Reading a Methionine-Centred Site on a YkgJ Family Protein

An exposed methionine near the end of a helix anchors this site on a YkgJ family cysteine cluster protein from Paraburkholderia. Around it lie threonine-rich strands, and farther out an arginine-bearing loop. The binder is an 87-residue minibinder. All structures and binding effects described here come from a prediction model, not from laboratory measurements.

Target sequence: MATLTESEAQHDEQVVTRWRELESGKLARVIGIVNEQALSIKQRHHHRVNAVINSSGMTIYAKIEALWEAVDELGAVAKPHAACRKGCSHCCHTSVLMPEQEAALIGRRIGVKPRTVTGLTRRGDVAAGYGNPCPFLKGDACSIYSSRPLACRQQFNMDSDALLCELIGGPSKVPYLNLMDYQTALAMVTTSQRDCIGRDPSSGRPVPLTVTTAPAVGDIRQFFPKGRP

Starting design: MDYSKYVRQKLYNIALKVAKDYYNNPEIKDVSEVMQMYKDELQELYDMAETPEAKKLFKEFVDYVAVFIEIGGGTDVDNLTEVDFKD

Structure prediction before any mutation:
Amino acid sequence: MATLTESEAQHDEQVVTRWRELESGKLARVIGIVNEQALSIKQRHHHRVNAVINSSGMTIYAKIEALWEAVDELGAVAKPHAACRKGCSHCCHTSVLMPEQEAALIGRRIGVKPRTVTGLTRRGDVAAGYGNPCPFLKGDACSIYSSRPLACRQQFNMDSDALLCELIGGPSKVPYLNLMDYQTALAMVTTSQRDCIGRDPSSGRPVPLTVTTAPAVGDIRQFFPKGRP
Amino acid sequence: MDYSKYVRQKLYNIALKVAKDYYNNPEIKDVSEVMQMYKDELQELYDMAETPEAKKLFKEFVDYVAVFIEIGGGTDVDNLTEVDFKD
Repeated sequence: MATLTESEAQHDEQVVTRWRELESGKLARVIGIVNEQALSIKQRHHHRVNAVINSSGMTIYAKIEALWEAVDELGAVAKPHAACRKGCSHCCHTSVLMPEQEAALIGRRIGVKPRTVTGLTRRGDVAAGYGNPCPFLKGDACSIYSSRPLACRQQFNMDSDALLCELIGGPSKVPYLNLMDYQTALAMVTTSQRDCIGRDPSSGRPVPLTVTTAPAVGDIRQFFPKGRP
Repeated sequence: MDYSKYVRQKLYNIALKVAKDYYNNPEIKDVSEVMQMYKDELQELYDMAETPEAKKLFKEFVDYVAVFIEIGGGTDVDNLTEVDFKD
């Protein structure tokens, strides 16, 4: 049985206390403000994101960049209300998962060829802790900030400071702004298609069916183990 | 009618519902439980694929989408279990 250090036990107590404060109504109020300010943006994004997903004329890279832009637009609304600020780097010590096409886009933009990854890397495959920094973390800043994957663009801690992002004794639950629908859209646009034969449920007749094939998913450390810029 | 567009749009809408249900229901601790709540709708899409290869690829796509829902759920989301489909 592992024992907690005094520092870890103190941090655990602070985390419990902070969540009681957040759940007493503080978090709901901050989220409500951000959601109100983001309403028209999200309404516009609903149509734009759906069009991006279904576009036959856009390249995969253009689709990914459109999703990056959409999330950055929301980020501009969220940032004044979030704990996240320049120089904060706790989340750079946790998993940063992306599909291989996003890694390829990043690699193209920064002039570094990503390593090949196979299969579907999960959050549990990547240790969270200050001993496991992102390869692009230089000091306390990201060296590829304008080319960050969507996972890094979406993370807005809606608390007042970085307490819950601290990795003392392991990761804690963080009150992130909900941007899950943009991650879902990224999943949809980064797949390939294959023509198959389906079946019409009402008639039973064969019909053309396009089936989506999933790409590899990796962590940023797998794709860019040596980092650079 | 464009069946390819229908399947993609339907799966996307299911994934959005899963993400919303998971995020807005704190008693649900596992995204796999939420995915299972939509298994009849997912099964319908699975059944539209008539070949073993197409069915396999659909399973892989569902698993792939679910991983991104997990990513959006934050640092305390556990890995998914696969959705079981019936042949």

The methionine is Met188 of the target. In the starting model, the binder's helix 1 reaches it through Arg8 and Tyr12, and helix 3 through Phe61. Each design below edits the reference, the best design so far. Edits carry forward only when they outperform it.

1. The first design combines R8S and A15N on helix 1, F61M on helix 3 and G74E in the loop after it. Together they are predicted to be strongly deleterious. Arg8 had hydrogen-bonded to the target's Thr212 and the backbone of Met188; Ser8 only grazes Thr212. Met61 keeps Thr191 and Thr212 but loses Met188, and residue 74 gives up its backbone hydrogen bond to Arg123. Position 15 hardly touches the target either way. Serine is probably too short to replace arginine, though the bundle hides each edit's share.

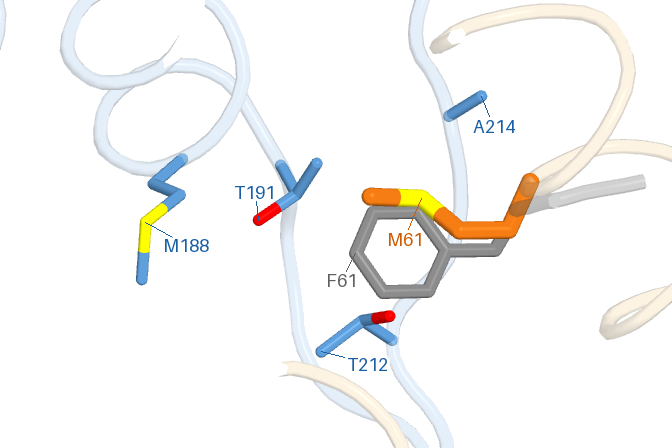
Close-up of F61M, with the old side chain gray, the new one orange and target residues Met188, Thr191, Thr212 and Ala214 blue. These views use one predicted model apiece and draw its polar contacts as dashes; some don't hold up in repeat predictions, and the text doesn't count them.

2. Next come S4R on helix 1 and E53D, Y64W and V67T on helix 3. This design greatly underperforms the reference in silico. Arg4 still packs on the target's Thr210 but loses both hydrogen bonds there, and Asp53 loses the salt bridge to Arg194. Trp64 keeps its packing on Ala187, Thr191, Ala214, Pro215 and Val217, but not tyrosine's hydrogen bond to Thr190. Thr67 keeps Leu120 and drops Arg122. Lost polar contacts may explain part of the fall, with no single edit to blame.

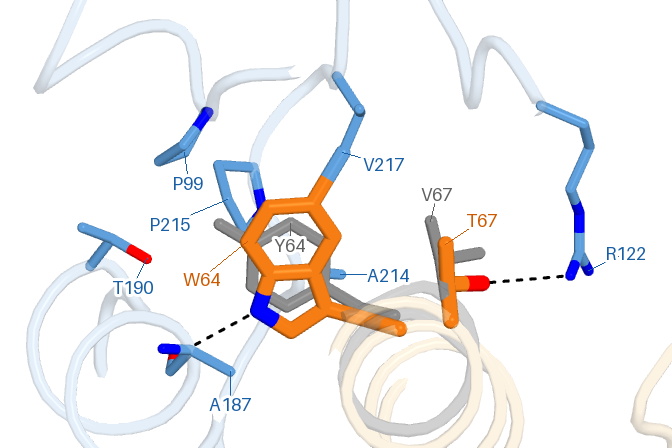
Close-up of Y64W and V67T beside target residues Arg122, Ala187, Thr190, Pro215 and Val217.

3. This design carries Y3F and Y23F on helix 1, with F58Y and E60F on helix 3. The set is predicted to destabilize the complex severely. In the reference, Tyr3 hydrogen-bonds to the target's Asp200 and packs on Val207, while Tyr23 packs on Asn178 and Met180. Phe58 and Glu60 sit at the margin, near Val211 and Ala214. The model finds no dependable placement for the edited binder, so its new contacts cannot be read. Phenylalanine cannot make Tyr3's hydrogen bond, a plausible but unisolated cost.

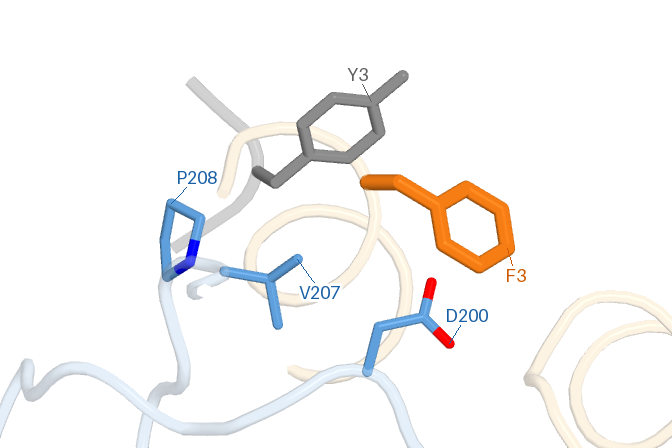
Close-up of Y3F near target residues Asp200, Val207 and Pro208.

4. Here the edits are R8I on helix 1, M48I on helix 2, and A54I and Y64V on helix 3. The combination is predicted to be strongly deleterious. Arg8 and Tyr64 supply hydrogen bonds to the target in the reference, Met48 pairs with Arg199 through its backbone and packs on Pro201, and Ala54 rests on Cys196. Again the predicted pose is too uncertain to show what replaces them. Isoleucine and valine side chains cannot hydrogen-bond, which may contribute, but four changes are entangled.

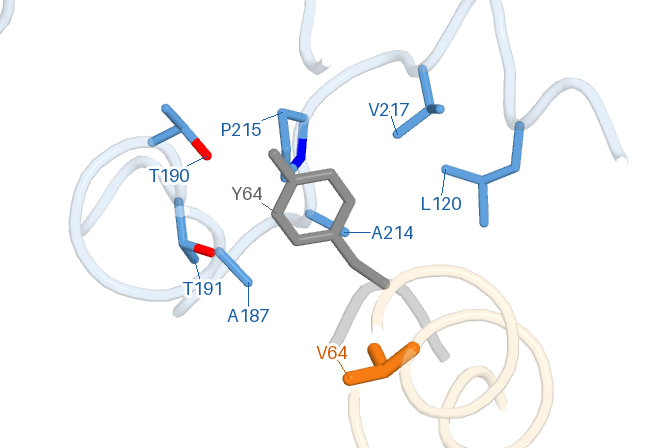
Close-up of Y64V with target residues Ala187, Thr190, Thr191, Ala214, Pro215 and Val217.

5. A19L and Y23L on helix 1 join A49L and G74A in loops. In silico, this design falls far below the reference. Leu19 still packs on the target's Met180, but Leu23 loses that contact and only brushes Asn178. Leu49 gains packing on Val211, and Glu50 and Asp76 form new salt bridges with Arg199 and Arg123. Residue 74 loses its backbone hydrogen bond to Arg123. These gains and losses do not explain so large a drop.

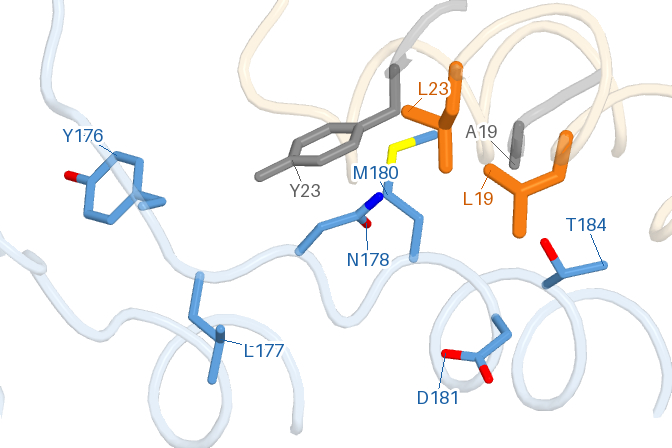
Close-up of A19L and Y23L around target residues Tyr176, Asn178, Met180 and Thr184.

6. A single edit on helix 1, R8D, is tested alone. It is predicted to be deleterious. Asp8 hydrogen-bonds to the target's Gln193 and Thr212, but the bond to Met188's backbone is gone. Elsewhere, Glu50 gains a salt bridge with Arg199 and Leu16 stops packing on Thr184. The likely problem is that aspartate is shorter than arginine and carries the opposite charge, so hydrogen bonds alone do not make it an equal substitute.

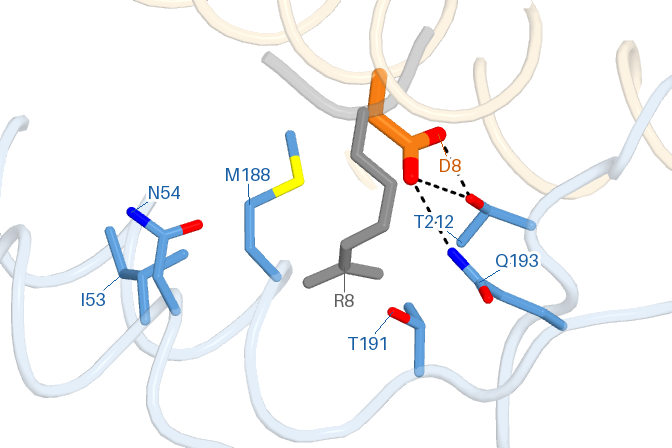
Close-up of R8D near target residues Ile53, Asn54, Met188, Gln193 and Thr212.

7. L57A trims one side chain on helix 3. The edit is predicted to be beneficial, and it joins the reference. Leu57 had packed on the target's Arg194 and Thr213; Ala57 packs on Val211 instead. Ser4 exchanges its side-chain hydrogen bond with Thr210 for ones to Gln193 and Thr212, while Tyr3 loses its packing on Asp200 and Val207. A plausible reading is that a bulky greasy side chain suited the charged Arg194 poorly.

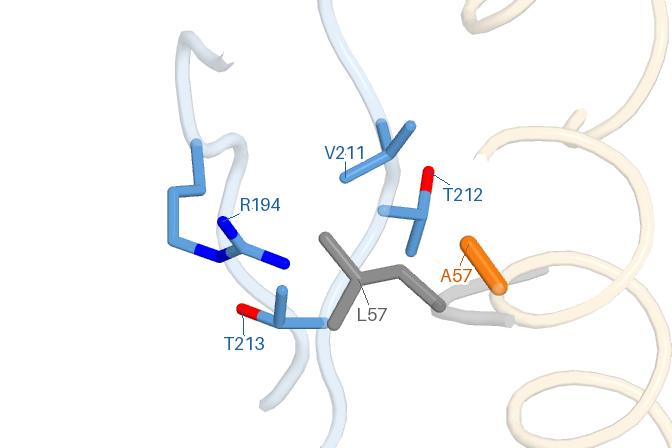
Close-up of L57A beside target residues Arg194, Val211, Thr212 and Thr213.

8. F61Y adds one hydroxyl to an aromatic ring on helix 3. On its own, the edit underperforms the reference in silico. Tyr61 still packs on the target's Met188, Thr191 and Thr212, just as phenylalanine did, so the local contacts do not account for the result. Farther away, the backbone hydrogen bond from Val77 to Arg123 disappears. The added polar group may be unwelcome beside Met188, but that is only an inference.

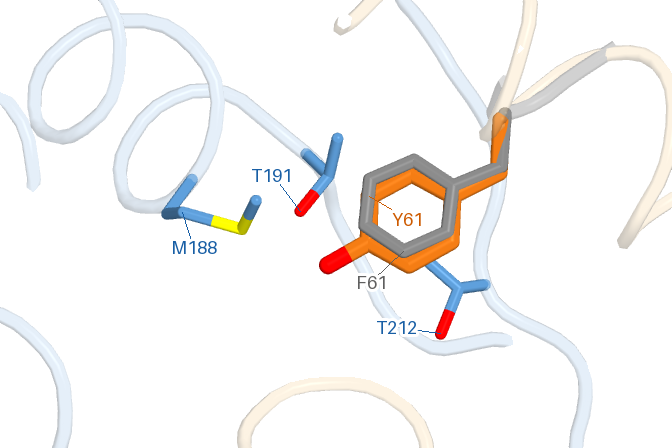
Close-up of F61Y with target residues Met188, Thr191 and Thr212.

9. Also on helix 3, F68N replaces an aromatic side chain with a small polar one. It is predicted to stabilize the complex, and Asn68 enters the reference. Phe68 had packed on the target's Pro99, Gln183, Leu186, Ala187 and Val217. Asn68 keeps only Ala187 from that packing, but hydrogen-bonds to Gln183. Tyr64 now packs on Pro99, and Tyr23 hydrogen-bonds to the backbone of Tyr176. The polar match with Gln183 may outweigh the lost packing.

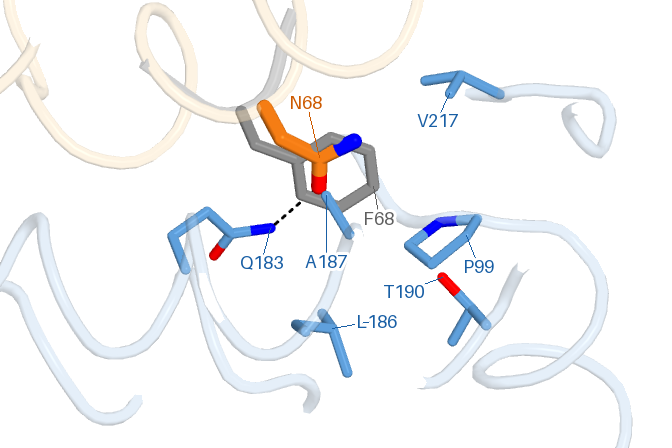
Close-up of F68N near target residues Pro99, Gln183, Leu186, Ala187 and Val217.

10. S4Q on helix 1 and I71W at the far end of helix 3 are combined with T75M and N79W in the following loop. Together they are predicted to be highly deleterious. Before the change, Ser4 hydrogen-bonds to the target's Gln193, Ile71 packs on Leu97 and Gln183, and residues 71 and 75 make backbone hydrogen bonds to Arg123. Asn79 lies close to Arg122 without firm contact. The edited pose is unreliable. Three larger side chains near one end of the interface may crowd it, though their effects are not separated.

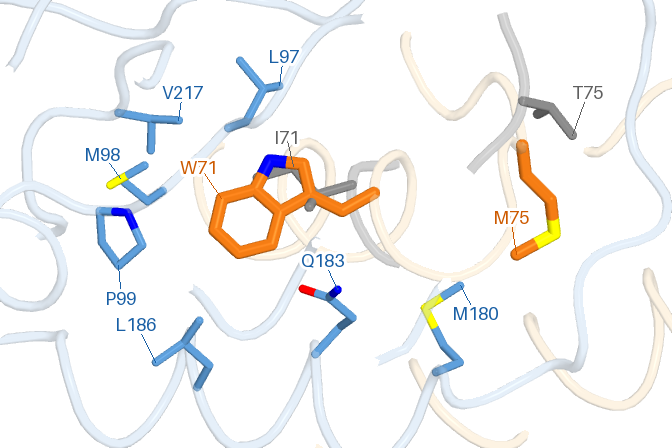
Close-up of I71W and T75M around target residues Leu97, Pro99, Met180 and Gln183.

11. The next set is Y22H on helix 1, A49Y in a loop, and D63F and G73A on helix 3. As a group, these edits outperform the reference in silico, and all four carry forward. Tyr49 fills a position that had no lasting contact: it packs on the target's Cys196, Leu209 and Val211 and hydrogen-bonds to the backbone of Thr210. Phe63 packs on Leu120, and Ala73 on Met180. His22 largely gives up Met180. New nonpolar packing is a reasonable explanation, but the credit cannot be divided.

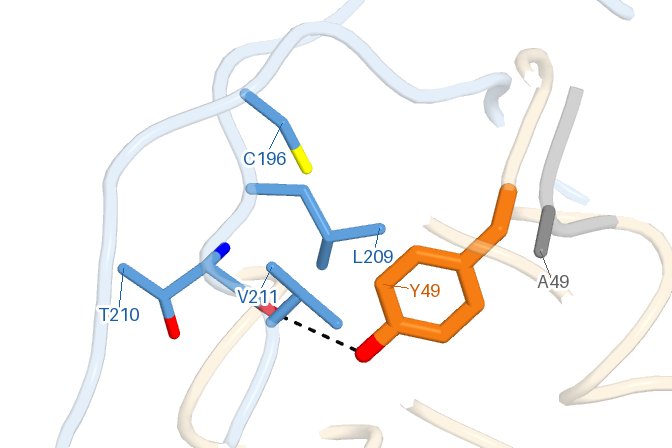
Close-up of A49Y among target residues Cys196, Leu209, Thr210 and Val211.

12. Y46R on helix 2 is grouped with A57L, Y64F and N68V on helix 3. This design is predicted to destabilize the complex strongly. Tyr46 had no lasting target contact, and Ala57 barely met Val211 and Thr212. Tyr64 and Asn68, however, hydrogen-bonded to the target's Thr190 and Gln183. Phenylalanine and valine cannot preserve those bonds, a possible cause among four changes. The new arrangement is too poorly defined to inspect.

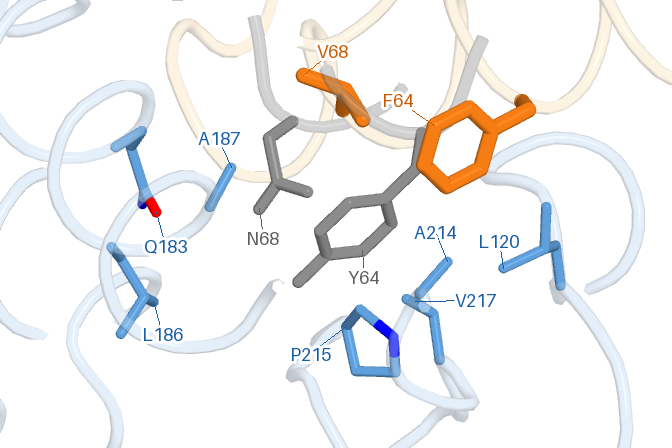
Close-up of Y64F and N68V near target residues Leu120, Gln183, Ala187, Pro215 and Val217.

13. L11F on helix 1, E50Q in a loop, and I71M and A73Y on helix 3 make up this design. The combination is predicted to be deleterious. Phe11 still packs on the target's Met188, and Tyr73 on Met180. Gln50 replaces a salt bridge to Arg199 with a hydrogen bond, while Met71 keeps Leu97 but loses Gln183. Losing the negative charge opposite Arg199 may matter, although no edit is tested separately.

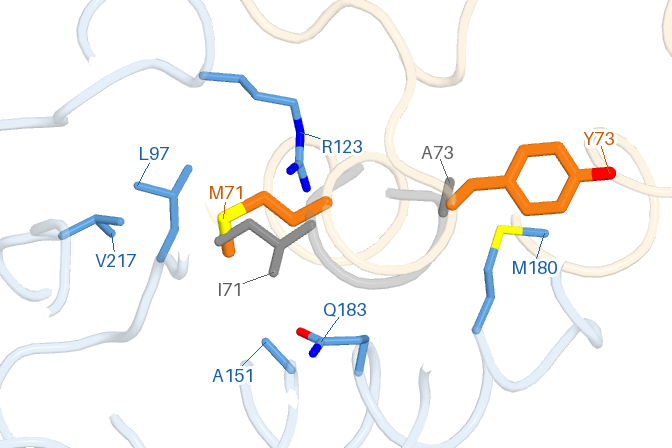
Close-up of I71M and A73Y beside target residues Leu97, Arg123, Met180 and Gln183.

14. Helix 1 receives Q9N and L16D, while helix 3 receives Y64I and I71Y. In silico, the set underperforms the reference by a wide margin. Asn9 keeps the target's Asn54 but loses Asn50, and Asp16 barely meets Asp181. Ile64 retains Ala214 and gains Leu120, yet loses Thr190 and the rest of tyrosine's packing. Tyr71 actually gains contacts, including Arg123 and Ala151. Placing Asp16 near the like-charged Asp181 is one likely penalty, but its share is unknown.

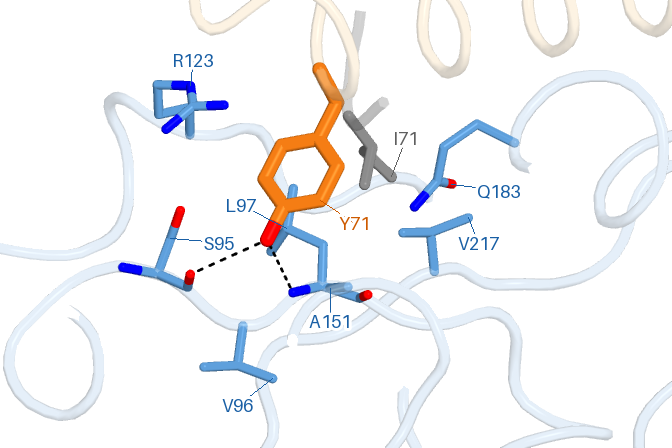
Close-up of I71Y with target residues Ser95, Leu97, Arg123, Ala151 and Gln183.

15. G72Y puts a large aromatic side chain on helix 3. It is predicted to be deleterious. Gly72 sits close to the target's Gln154, Met180 and Gln183 with little firm contact. Tyr72 packs on all three, as well as Asn178 and Leu179, and hydrogen-bonds to nearby backbone. Yet Arg8 loses Met188, and the backbone bond from Thr75 to Arg123 disappears. The added bulk may disturb the wider fit, despite its many local contacts.

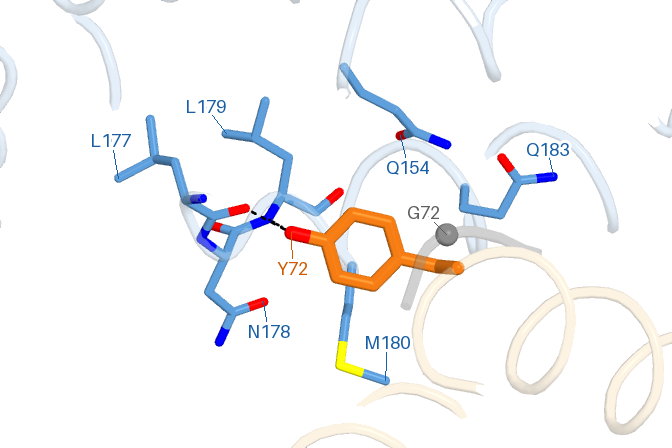
Close-up of G72Y near target residues Gln154, Asn178, Leu179, Met180 and Gln183.

16. M48I changes one nonpolar side chain on helix 2. Its predicted effect is essentially neutral, so the reference keeps Met48. Ile48 loses packing on the target's Pro201 and Leu209, but the paired backbone hydrogen bonds with Arg199 remain. Ala54 also regains packing on Cys196. The preserved backbone pairing may explain why the side-chain swap matters little.

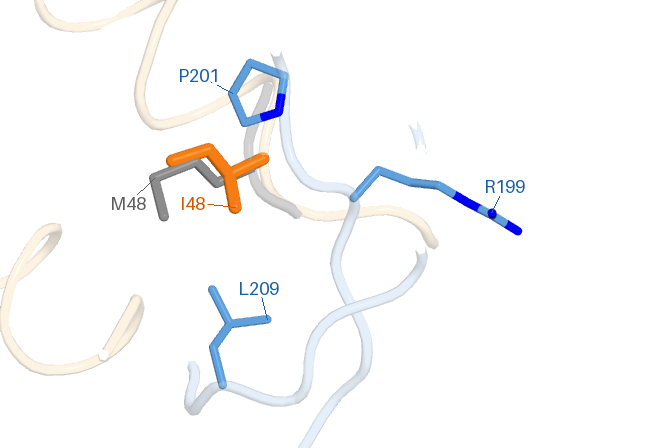
Close-up of M48I beside target residues Arg199, Pro201 and Leu209.

The best design overall is therefore the reference formed in design 11, carrying Y22H, A49Y, L57A, D63F, F68N and G73A. It is predicted to be far better than the start, with a confidently modelled interface.

Final design: MDYSKYVRQKLYNIALKVAKDHYNNPEIKDVSEVMQMYKDELQELYDMYETPEAKKAFKEFVFYVAVNIEIGAGTDVDNLTEVDFKD

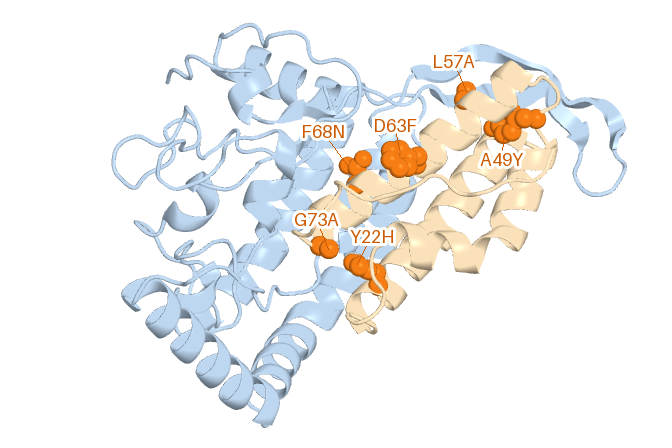
The whole final complex, with the target pale blue, the binder pale orange and the side chains that differ from the start shown as orange spheres.

What does this target want from a binder? Around Met188, the predictions favor a long, positively charged Arg8 with Tyr12 and Phe61 close by. R8D and F61Y each underperform alone. Tyr64 is best kept as the aromatic residue that also hydrogen-bonds to Thr190: every design replacing it fares far worse, though always alongside other edits.

Along helix 3, small Ala57 and polar Asn68 are favored, each supported by a single-edit test. Gly72 should stay small. Ile71 suits Leu97 and Gln183, and its larger replacements appear only in losing sets. At the strands, Tyr49 offers nonpolar packing plus a hydrogen bond, while Glu50 complements Arg199; both lessons rest on grouped edits. Tyr3 is a sensible partner for Asp200, with the same caution. Position 48 tolerates either methionine or isoleucine.

The predictions advise against shortening Arg8, removing Tyr64's hydroxyl, or adding bulk at positions 57 and 72. They also show that more contacts do not guarantee a better design.